# Reading a designed antibody interface on a Halobacterial output domain-containing protein

The target is a Halobacterial output domain-containing protein from Halobacteriales, and the sequence shown may be one domain of it. The binder is an antibody Fv, a heavy and a light variable domain. Residues are numbered sequentially along each chain as shown.

Target sequence: MGGETLRRAGIRLEEASETVENGLISKRLARLADQCRSLADRDPDADQLARLETTIRSASRRLDGDVAVTVRRAGQDVVVYRDQRE

Starting design, heavy and light chains: VH: QVQLVQSGAEVRKPGASVTVSCKTSGYTFTDYAIVWVRQAPGQGLEWMGVISPSSGDSYFAQKFKGRVTLTRDTSTSTVFMELSSLRSDDTAIYYCARATNYSAKSYGHITFRFWGQGTLVTVSS VL: DIVMTQSPLSLPVTPGEAASISCRSSQSLLLSEVNTFLDWYLQKPGQSPQLLIYLVSDRKTGVPHRFSGSGSGTEFTLKISRVEAEDVGVYYCMQSTGPPTFGQGTKVEIK

The predicted pose of the binder on its target:
């Protein structure tokens, strides 16, 4: 399982960041994508994962259409990753 | 905006070597692997190999081992593909693409999201 | 190497018709409980390939919803619910469970 699920979240967030027109939201999504990739390599603890989930969910609420769906799927990837480790 | 811009068309004789460059921009060069894919005239796509720009490590399709070399220059964000001992059936369009990896595997679990424009290499007597 | 076999290799369609392209792998692509690494690419005339679908069924952002992917194990399908003129080109499946390999391509054209 080695972090593939977190990398998938990062991939989805990066795709969303390249799609969103608002530059501030785009940069926030890109930072979240980087966090997912970094954490995938470092075996994050439950607090790091919970903060990541909350931040992704907050970002998705500011979006609509297909890009919001993509960001929500990334959030679900983080949940799946956490559940698989427990 | 992610871009991969390749060097221009090349003509070579059988037995020669060719180098195609792939200059990247719009992202952090060392964060993503670069793959090479070729397409002979009227044919499908064929994966050749992959390079990690951060380490320089490469993995090649078995068909191309011993003939292909991948290198990079991190100061110019450029990857180079050299194919040696050219044969007429090496005539093809050669593409670079940025790989998105789902795991730490050097060659698998990847998706090719961004592609260069292609470089025609013609090998003729 | 895992061999990917597409059918049909040529698919003439009338605009507005549905189209279906199959892709079969020589070995099961079930590697991980979460992910199957099967992509679909479109190469429009005179262009580089472009990603349509990754992980069997996930559309790349911006790809129209008329494109859908499905399948598991060794059998995969790309469907276009209503073909449009802009959909012409060659469609390739690609697996990356092992070293990447592509199907032969399916040429979709307007008849």
């Amino acid at each position: 399982m080695g972090g593939e699920t977190l990398r998938r979240a990062g991939i989805r967030l990066e795709e969303a960041s390249e799609t969103v027109e608002n530059g501030l939201i785009s940069k926030r999504l890109a930072r979240l994508a980087d966090q997912c990739r970094s954490l995938a390599d470092r075996d994050p603890d439950a607090d790091q994962l919970a903060r990541l989930e909350t931040t992704i969910r907050s970002a998705s609420r500011r979006l609509d259409g297909d890009v919001a769906v993509t960001v929500r799927r990334a959030g679900q990837d983080v949940v799946v990753y956490r559940d698989q480790r427990e | 905006q992610v871009q991969l811009v390749q060097s221009g068309a090349e003509v070579r004789k059988p037995g020669a070597s060719v180098t195609v460059s792939c200059k990247t921009s719009g992202y952090t060069f060392t964060d993503y692997a670069i793959v090479w894919v070729r397409q002979a005239p009227g044919q499908g796509l064929e994966w050749m190999g992959v390079i990690s720009p951060s380490s320089g490590d490469s993995y090649f399709a078995q068909k191309f081992k011993g003939r292909v070399t991948l290198t990079r220059d991190t100061s110019t964000s450029t990857v180079f593909m050299e194919l040696s001992s050219l044969r007429s059936d090496d005539t093809a369009i050669y593409y670079c693409a940025r790989a998105t990896n789902y795991s730490a595997k050097s060659y698998g679990h990847i998706t090719f999201r961004f592609w260069g424009q292609g470089t025609l290499v013609t090998v003729s007597s | 190497d895992i061999v990917m076999t597409q059918s049909p290799l040529s698919l003439p369609v009338t605009p507005g018709e549905a189209a279906s392209i199959s892709c079969r792998s020589s070995q099961s692509l079930l590697l991980s409980e979460v992910n199957t690494f099967l992509d679909w690419y479109l190469q429009k005339p005179g262009q580089s390939p472009q990603l349509l679908i990754y992980l069997v069924s996930d559309r790349k952002t911006g790809v129209p919803h008329r494109f859908s992917g499905s399948g598991s194990g060794t059998e995969f399908t790309l469907k276009i619910s209503r073909v449009e003129a802009e959909d012409v080109g060659v469609y390739y499946c690609m697996q990356s469970t092992g070293p990447p390999t592509f199907g032969q391509g399916t040429k979709v054209e307007i008849k």

## The site

The antibody sat on a mostly helical surface crowded with charge. Acidic target residues E4, E14, E15, E18, D34, D41 and D66 lay among basic R7, R8, R12, R37 and R73, with I11 as a greasy spot between them. In the starting design, heavy R98 and R113 formed salt bridges with target E14 and E15, light D58 did the same with target R12, and heavy Y102 packed on I11.

No binding was measured in the laboratory: the structures are computed, and each effect was called from a structure prediction model's own score for the interface. Each round applied one or more mutations to the working design, meaning the best design so far.

## Heavy H3 across I11 and its neighbours

Round 1 combined heavy Y102T and R113S, both in H3, with light F37N in L1. Together they were predicted to be strongly deleterious, and the working design stayed as it was. Before the change, Y102 packed on target I11, R113 paired with target E15, and F37 only grazed target E4. Afterwards the model could not place the complex with confidence, so there were no new contacts to compare. One likely factor is that serine has no positive charge to offer E15.

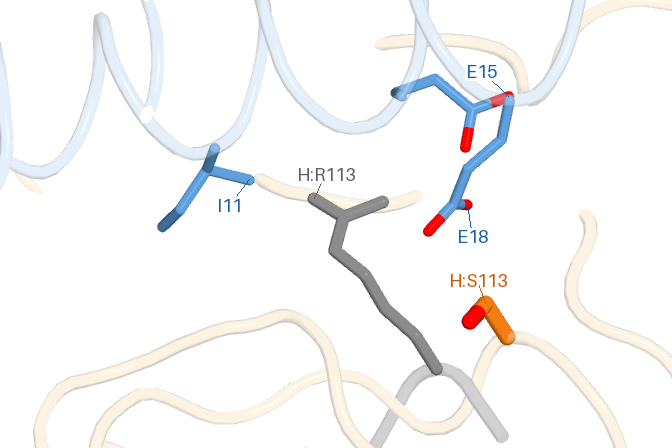
Heavy R113S near target I11, E15 and E18, with the old side chain in gray, the new one in orange and target residues in blue. Each close-up shows one of several predicted models, with close polar atoms joined by dashes; some don't hold up in repeat predictions, and the text doesn't count them.

Round 2 paired two neighbouring H3 mutations, heavy T100V and N101K. The modelled interface improved, and both were carried forward. The old T100 and N101 had made only slight contact with target I11. V100 gained no lasting contact, but K101 formed a salt bridge with target D34 and packed on target R37. Lysine's positive charge probably suits D34, although it also lies near the like charge of R37. Elsewhere, heavy Y32 added a hydrogen bond to target E18.

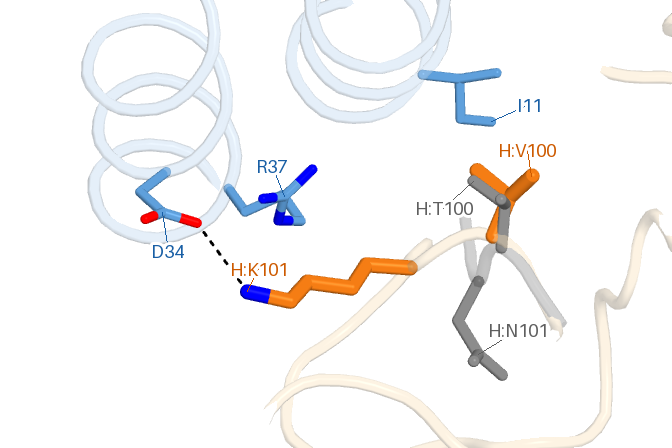
Heavy N101K and T100V near target I11, D34 and R37, with the old binder laid onto the new pose.

## Charged partners on both chains

Round 3 joined heavy R98H in H3 to light D58A in L2. The pair was expected to hurt badly and was dropped. In the working design, R98 bridged to target E18, while D58 bridged to both R12 and R73 of the target. The model gave no trustworthy placement for the variant. Alanine carries no charge, so it could not replace D58's pairing with two arginines, but the round does not separate that loss from the change at R98.

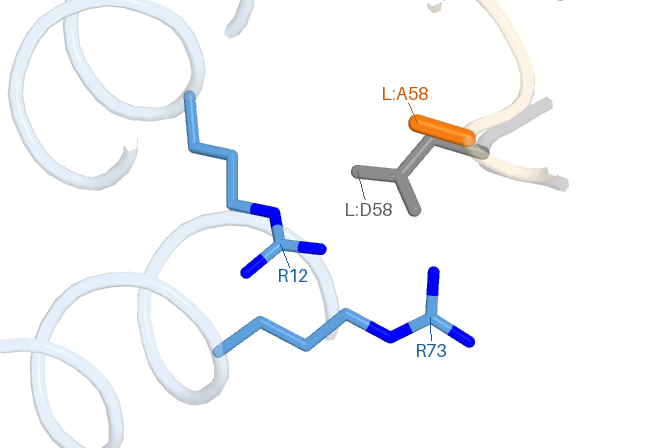
Light D58A near target R12 and R73, with the variant laid onto the earlier design's pose.

Round 4 brought together heavy R113N, light Y54V and light T61W. Predicted affinity fell sharply, and the working design was kept. R113 had paired with target E15 and E18 and hydrogen-bonded to T19. Y54, a framework residue beside L2, had packed on I11 and E15, and T61 had hydrogen-bonded to E15 while packing on T19. The new pose was too uncertain to interpret. Tryptophan is far bulkier than threonine and may not have fitted at position 61, though either of the other mutations could also be to blame.

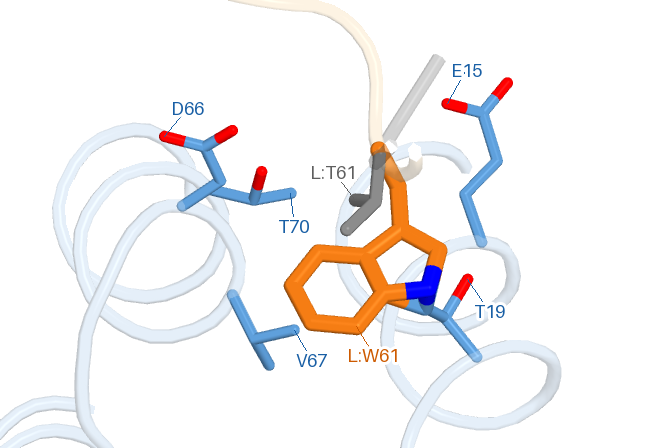
Light T61W near target E15, T19, D66, V67 and T70.

## Light L1 near E4 and R8

Round 5 made four changes: heavy Y32S and S103T, and light N35K and Y54H. The set was predicted to be highly damaging and was not kept. Heavy Y32 had hydrogen-bonded to target E14 and E18, heavy S103 had only brushed R7 and D41, light N35 had hydrogen-bonded through its side chain to the backbone of E4, and light Y54 had packed on I11 and E15. The model lost confidence in the whole arrangement. K35 would have put a positive charge close to target R8, a plausible cost among several.

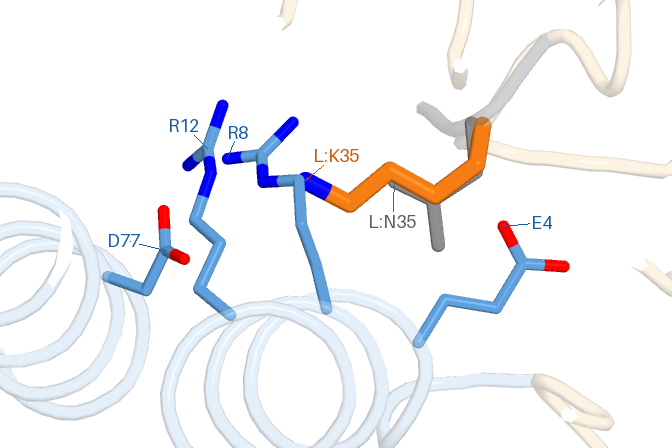
Light N35K near target E4, R8, R12 and D77, with the variant laid onto the earlier design's pose.

Round 6 tried heavy S103T again, now with heavy A104E and light N35T. This combination was predicted to be beneficial and became the working design. Neither heavy mutation gained a lasting contact. Light T35 packed on target E4 and R8 and hydrogen-bonded to T5, while its neighbours L31 and S32 gained contacts with E4, and S32 also reached Q84 through its backbone. A small polar side chain seems to suit this spot, though the three mutations were not tested apart.

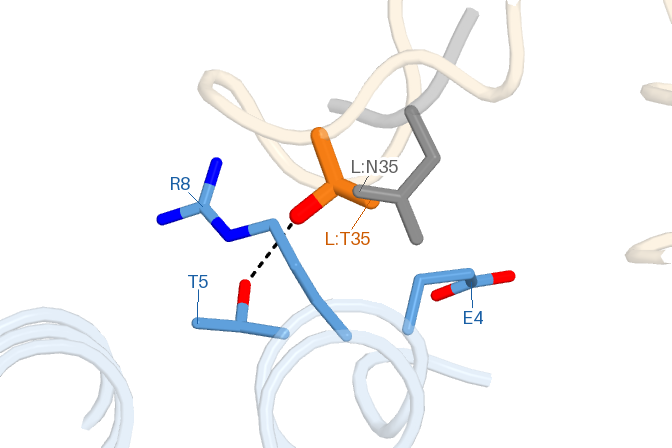
Light N35T near target E4, T5 and R8.

Round 7 put heavy H109F with light E33D and L38F. The modelled interface deteriorated greatly, so none was retained. On paper, contacts grew: F109 packed on target E4 and R7, and D33, where E33 had only skimmed Q84, now hydrogen-bonded to T5 and to the backbone of E4 and T5. F38 touched nothing lasting, as L38 had before it. Light S32 lost its bonds to E4 and Q84, and V34 its packing on V80. These contacts do not explain so large a drop.

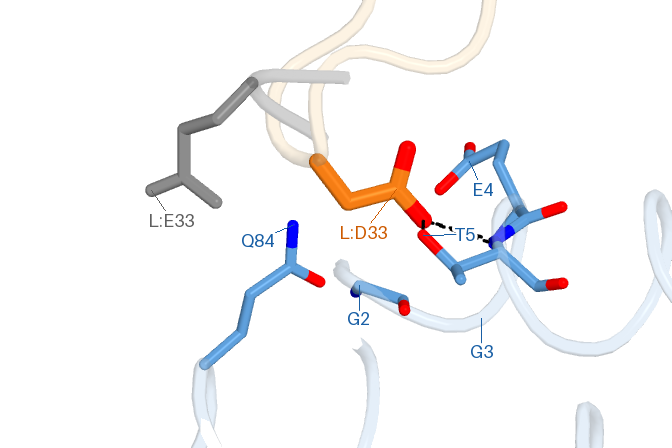
Light E33D near target G2, G3, E4, T5 and Q84.

Round 8 coupled heavy V100I with light T35G. It was expected to hurt badly, and the working design stood. V100 had only lightly touched target I11, whereas T35 had packed on E4 and R8 and hydrogen-bonded to T5. No reliable pose came back. Glycine has no side chain with which to rebuild T35's contacts, which may account for part of the loss.

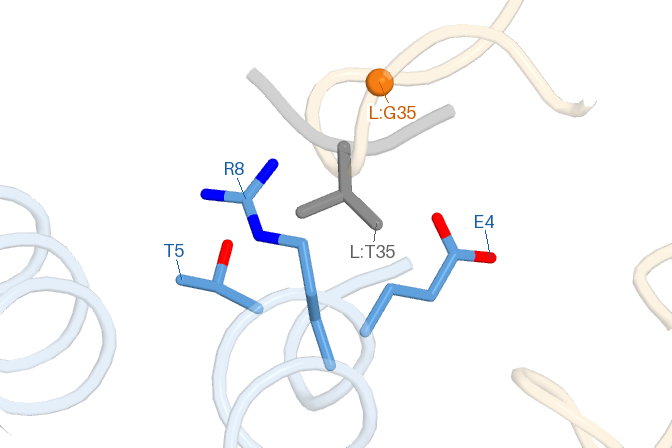
Light T35G near target E4, T5 and R8.

## Both chains around E4, E14 and E15

Round 9 changed two heavy H3 arginines, with R98Y and R113H. Predicted affinity fell steeply, and both arginines stayed. R98 had bridged to target E18 and R113 to E15. The model could not settle on a pose for the variant. Tyrosine is uncharged and histidine is mostly so near neutral pH, so the pull on these acids was probably weakened.

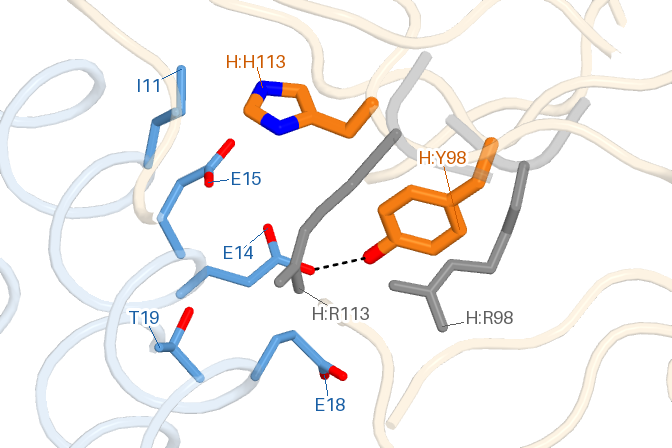
Heavy R113H and R98Y near target I11, E14, E15, E18 and T19.

Round 10 altered three L1 positions, with light V34Y, T35Y and F37M. They were predicted to be deleterious, though not as severely as the changes in round 9, and were set aside. Y35 packed on more of the target than T35 had, reaching E4, R7, R8 and I11, but it lost the hydrogen bond to T5. Y34 lost V34's contacts with R8 and V80, and M37 kept I11 but not E4. Heavy K101 also lost its contacts with D34 and R37. Two large tyrosines side by side may have crowded the loop.

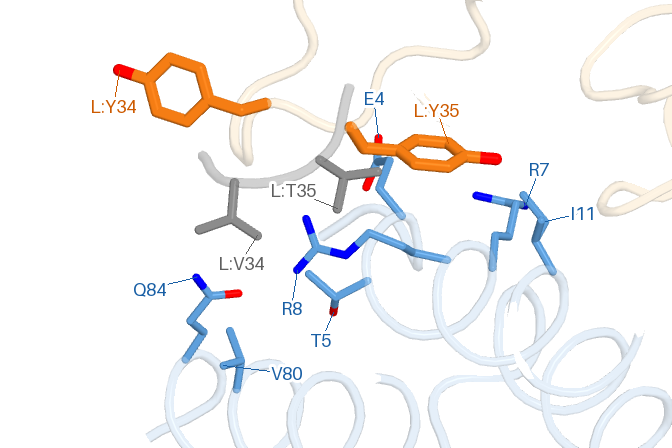
Light T35Y and V34Y near target E4, T5, R7, R8, I11, V80 and Q84.

Round 11 linked heavy Y32H and I110R with light K60R. The modelled interface improved, and all three joined the working design. H32 gave up Y32's hydrogen bond and packing on target E14, and R60 only skimmed E15. R110, where isoleucine had made no lasting contact, formed a salt bridge with E4, a natural match of opposite charges. Heavy T103 and K105 gained hydrogen bonds to D41, while heavy F114 lost its packing on E18 and light S32 its bond to E4. The share due to each mutation is unknown.

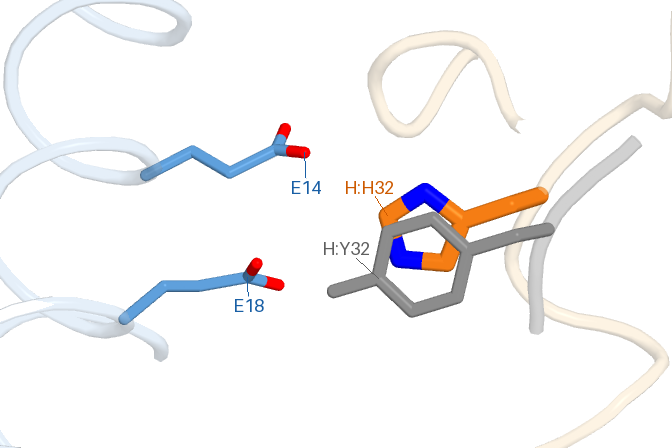
Heavy Y32H near target E14 and E18.

## Light positions 33, 54 and 58 with their heavy neighbours

Round 12 brought back light E33D, this time with light V34G and heavy S52R and T111V. The group was predicted to be advantageous and was carried forward. R52 made no lasting contact and V111 only grazed target I11, as T111 had. D33 again hydrogen-bonded to T5 and to the backbone of E4 and T5, and its own backbone bonded to T5 and Q84. G34 lost V34's contacts with T5 and V80, while T35 exchanged its hydrogen bond to T5 for one to R8. The shorter acid may fit better here, but round 7 shows that its companions mattered.

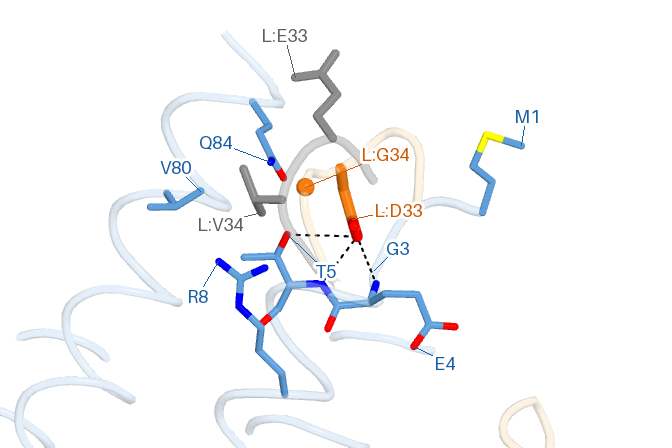
Light E33D and V34G near target M1, G3, E4, T5, R8, V80 and Q84.

Round 13 changed only the light chain, with L31Y, Y54R and D58N. It was predicted to be severely damaging and was rejected. L31 had packed on target E4, Y54 on I11 and E15, and D58 had bridged to R12 and R73. The variant had no dependable pose. Asparagine is close to aspartate in size but lacks its charge, so lost pairing with the arginines is a reasonable suspicion.

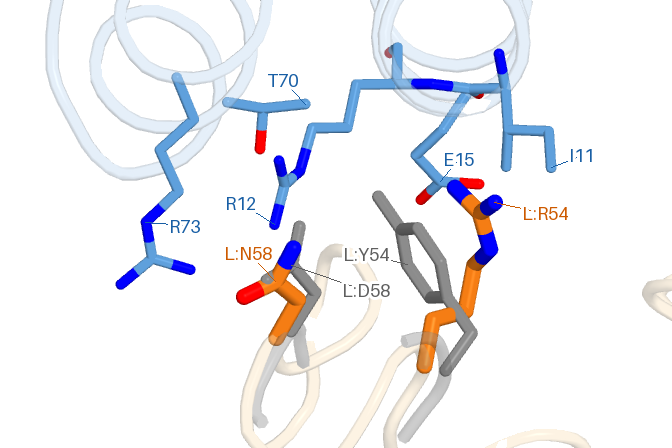
Light Y54R and D58N near target I11, R12, E15, T70 and R73, with the variant laid onto the earlier design's pose.

Round 14 combined heavy R98Y and R113E with light D33Y. The trio was expected to hurt badly, and the working design was unchanged. R98 had bridged to target E14 and E18, R113 to E15 and E18, and D33 had held its network of hydrogen bonds around E4, T5 and Q84. Again the model offered no firm placement. E113 would have set a negative charge against acidic neighbours, a likely source of repulsion.

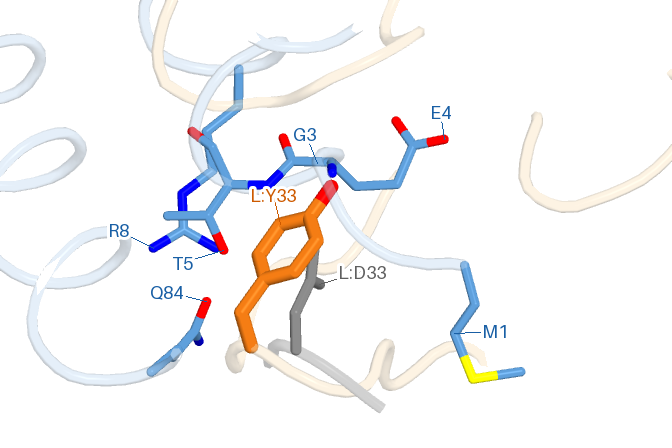
Light D33Y near target M1, G3, E4, T5, R8 and Q84, with the variant laid onto the earlier design's pose.

Round 15 tested heavy K105N with light T35E. Predicted affinity fell, plainly but not drastically, and neither mutation was kept. E35 gained a salt bridge with target R8 and a hydrogen bond to T5, so position 35 looked richer than before. K105, however, had hydrogen-bonded to D41 through both its backbone and its side chain, and N105 only packed there. Losing a positive charge beside D41 may have outweighed the gain.

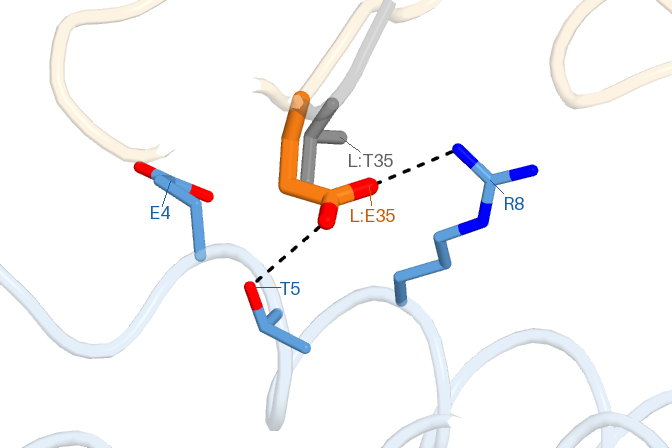
Light T35E near target E4, T5 and R8.

## Light D58 and heavy K101 at the charged edges

Round 16 paired light Y54N with light D58W. The modelled interface deteriorated greatly, and both original residues remained. Y54 had packed on target I11 and E15, and D58 had bridged to R12 and R73. No confident arrangement emerged. Tryptophan is large and uncharged, so it could not restore D58's salt bridges.

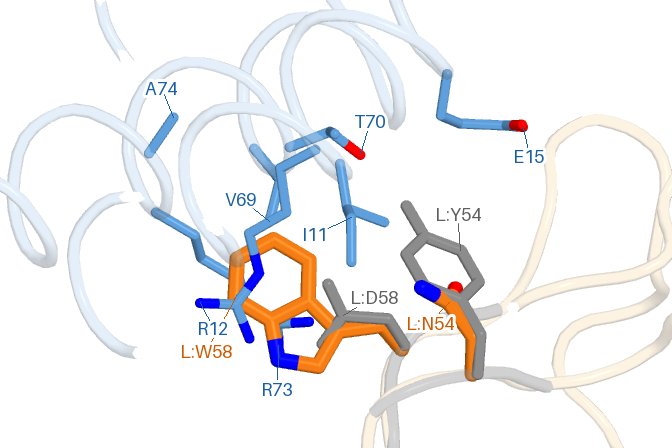
Light D58W and Y54N near target I11, R12, E15, V69, T70, R73 and A74, with the variant laid onto the earlier design's pose.

Round 17 made four changes: heavy E104D and R110L, and light T35A and D58L. They were predicted to be strongly deleterious and were discarded. L58 still packed on target R12, but its salt bridges were gone, as was R110's with E4. A35 barely reached R8, and D104 only brushed D41, as E104 had. Leucine's lack of charge at both 58 and 110 fits the result, though the four effects cannot be separated.

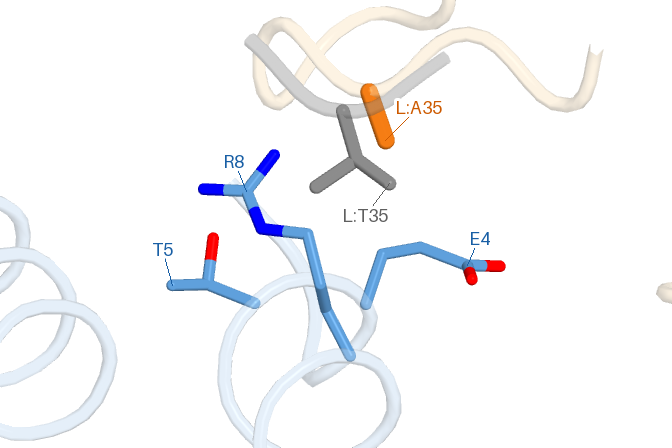
Light T35A near target E4, T5 and R8.

Round 18 put heavy K101F and F114L with light T35A. Predicted affinity dropped sharply, and the working design held. F101 lost the salt bridge with target D34 and merely touched R37. L114 made no lasting contact, and A35 kept its packing on E4 but not its link to R8. Heavy H32 gained contact with E14, yet heavy R98 lost its salt bridge there. Phenylalanine cannot supply the charge that K101 had offered D34.

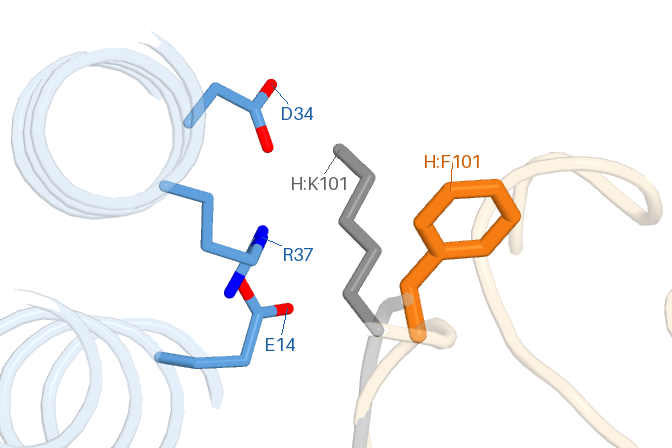
Heavy K101F near target E14, D34 and R37.

## The final design

The best design overall was the one reached in round 12. It is predicted to be far better than the start, and its modelled interface is confident.

Final design, heavy and light chains: VH: QVQLVQSGAEVRKPGASVTVSCKTSGYTFTDHAIVWVRQAPGQGLEWMGVIRPSSGDSYFAQKFKGRVTLTRDTSTSTVFMELSSLRSDDTAIYYCARAVKYTEKSYGHRVFRFWGQGTLVTVSS VL: DIVMTQSPLSLPVTPGEAASISCRSSQSLLLSDGTTFLDWYLQKPGQSPQLLIYLVSDRRTGVPHRFSGSGSGTEFTLKISRVEAEDVGVYYCMQSTGPPTFGQGTKVEIK

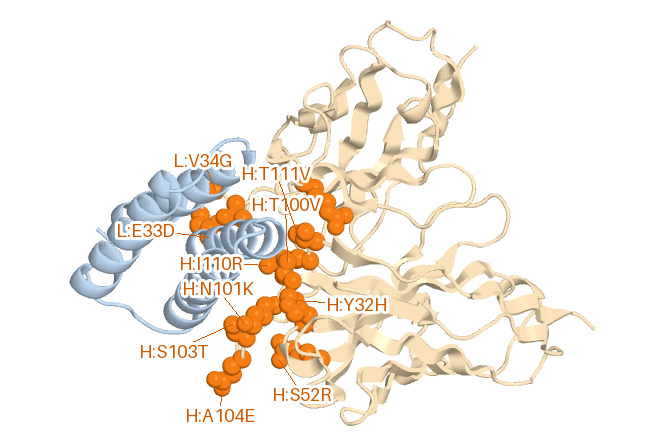
The whole final complex, with the target in pale blue, the binder in pale orange and the side chains that differ from the start as orange spheres.

## What this target wants from a binder

The predictions favor matching the target's charges one by one. Heavy R98 and R113 face target E14, E15 and E18, and every replacement tried at either position came in a round that was predicted to be much worse. Heavy K101 and R110 arrived in rounds that improved the model, pairing with D34 and E4, and the rounds that removed them fared badly. Heavy K105 beside D41 appears worth keeping. On the light chain, D58 should stay acidic to hold R12 and R73: alanine, asparagine, tryptophan and leucine all appeared in losing rounds.

Between these charges, the predictions favor a close fit. Light Y54 packs on I11 and E15, and none of its four substitutes was in a successful round. Light T35 looks best as a small polar residue, since lysine, glycine, tyrosine, glutamate and alanine all featured in losses. Light D33 is favored in the final setting, but the same mutation failed in other company.

Nearly every round mixed mutations, so these lessons describe patterns rather than isolated effects. The safest reading is to avoid removing or reversing a paired charge, to avoid bulk where a small side chain already fits, and not to count contacts as proof, because some variants gained them and were still predicted to be worse.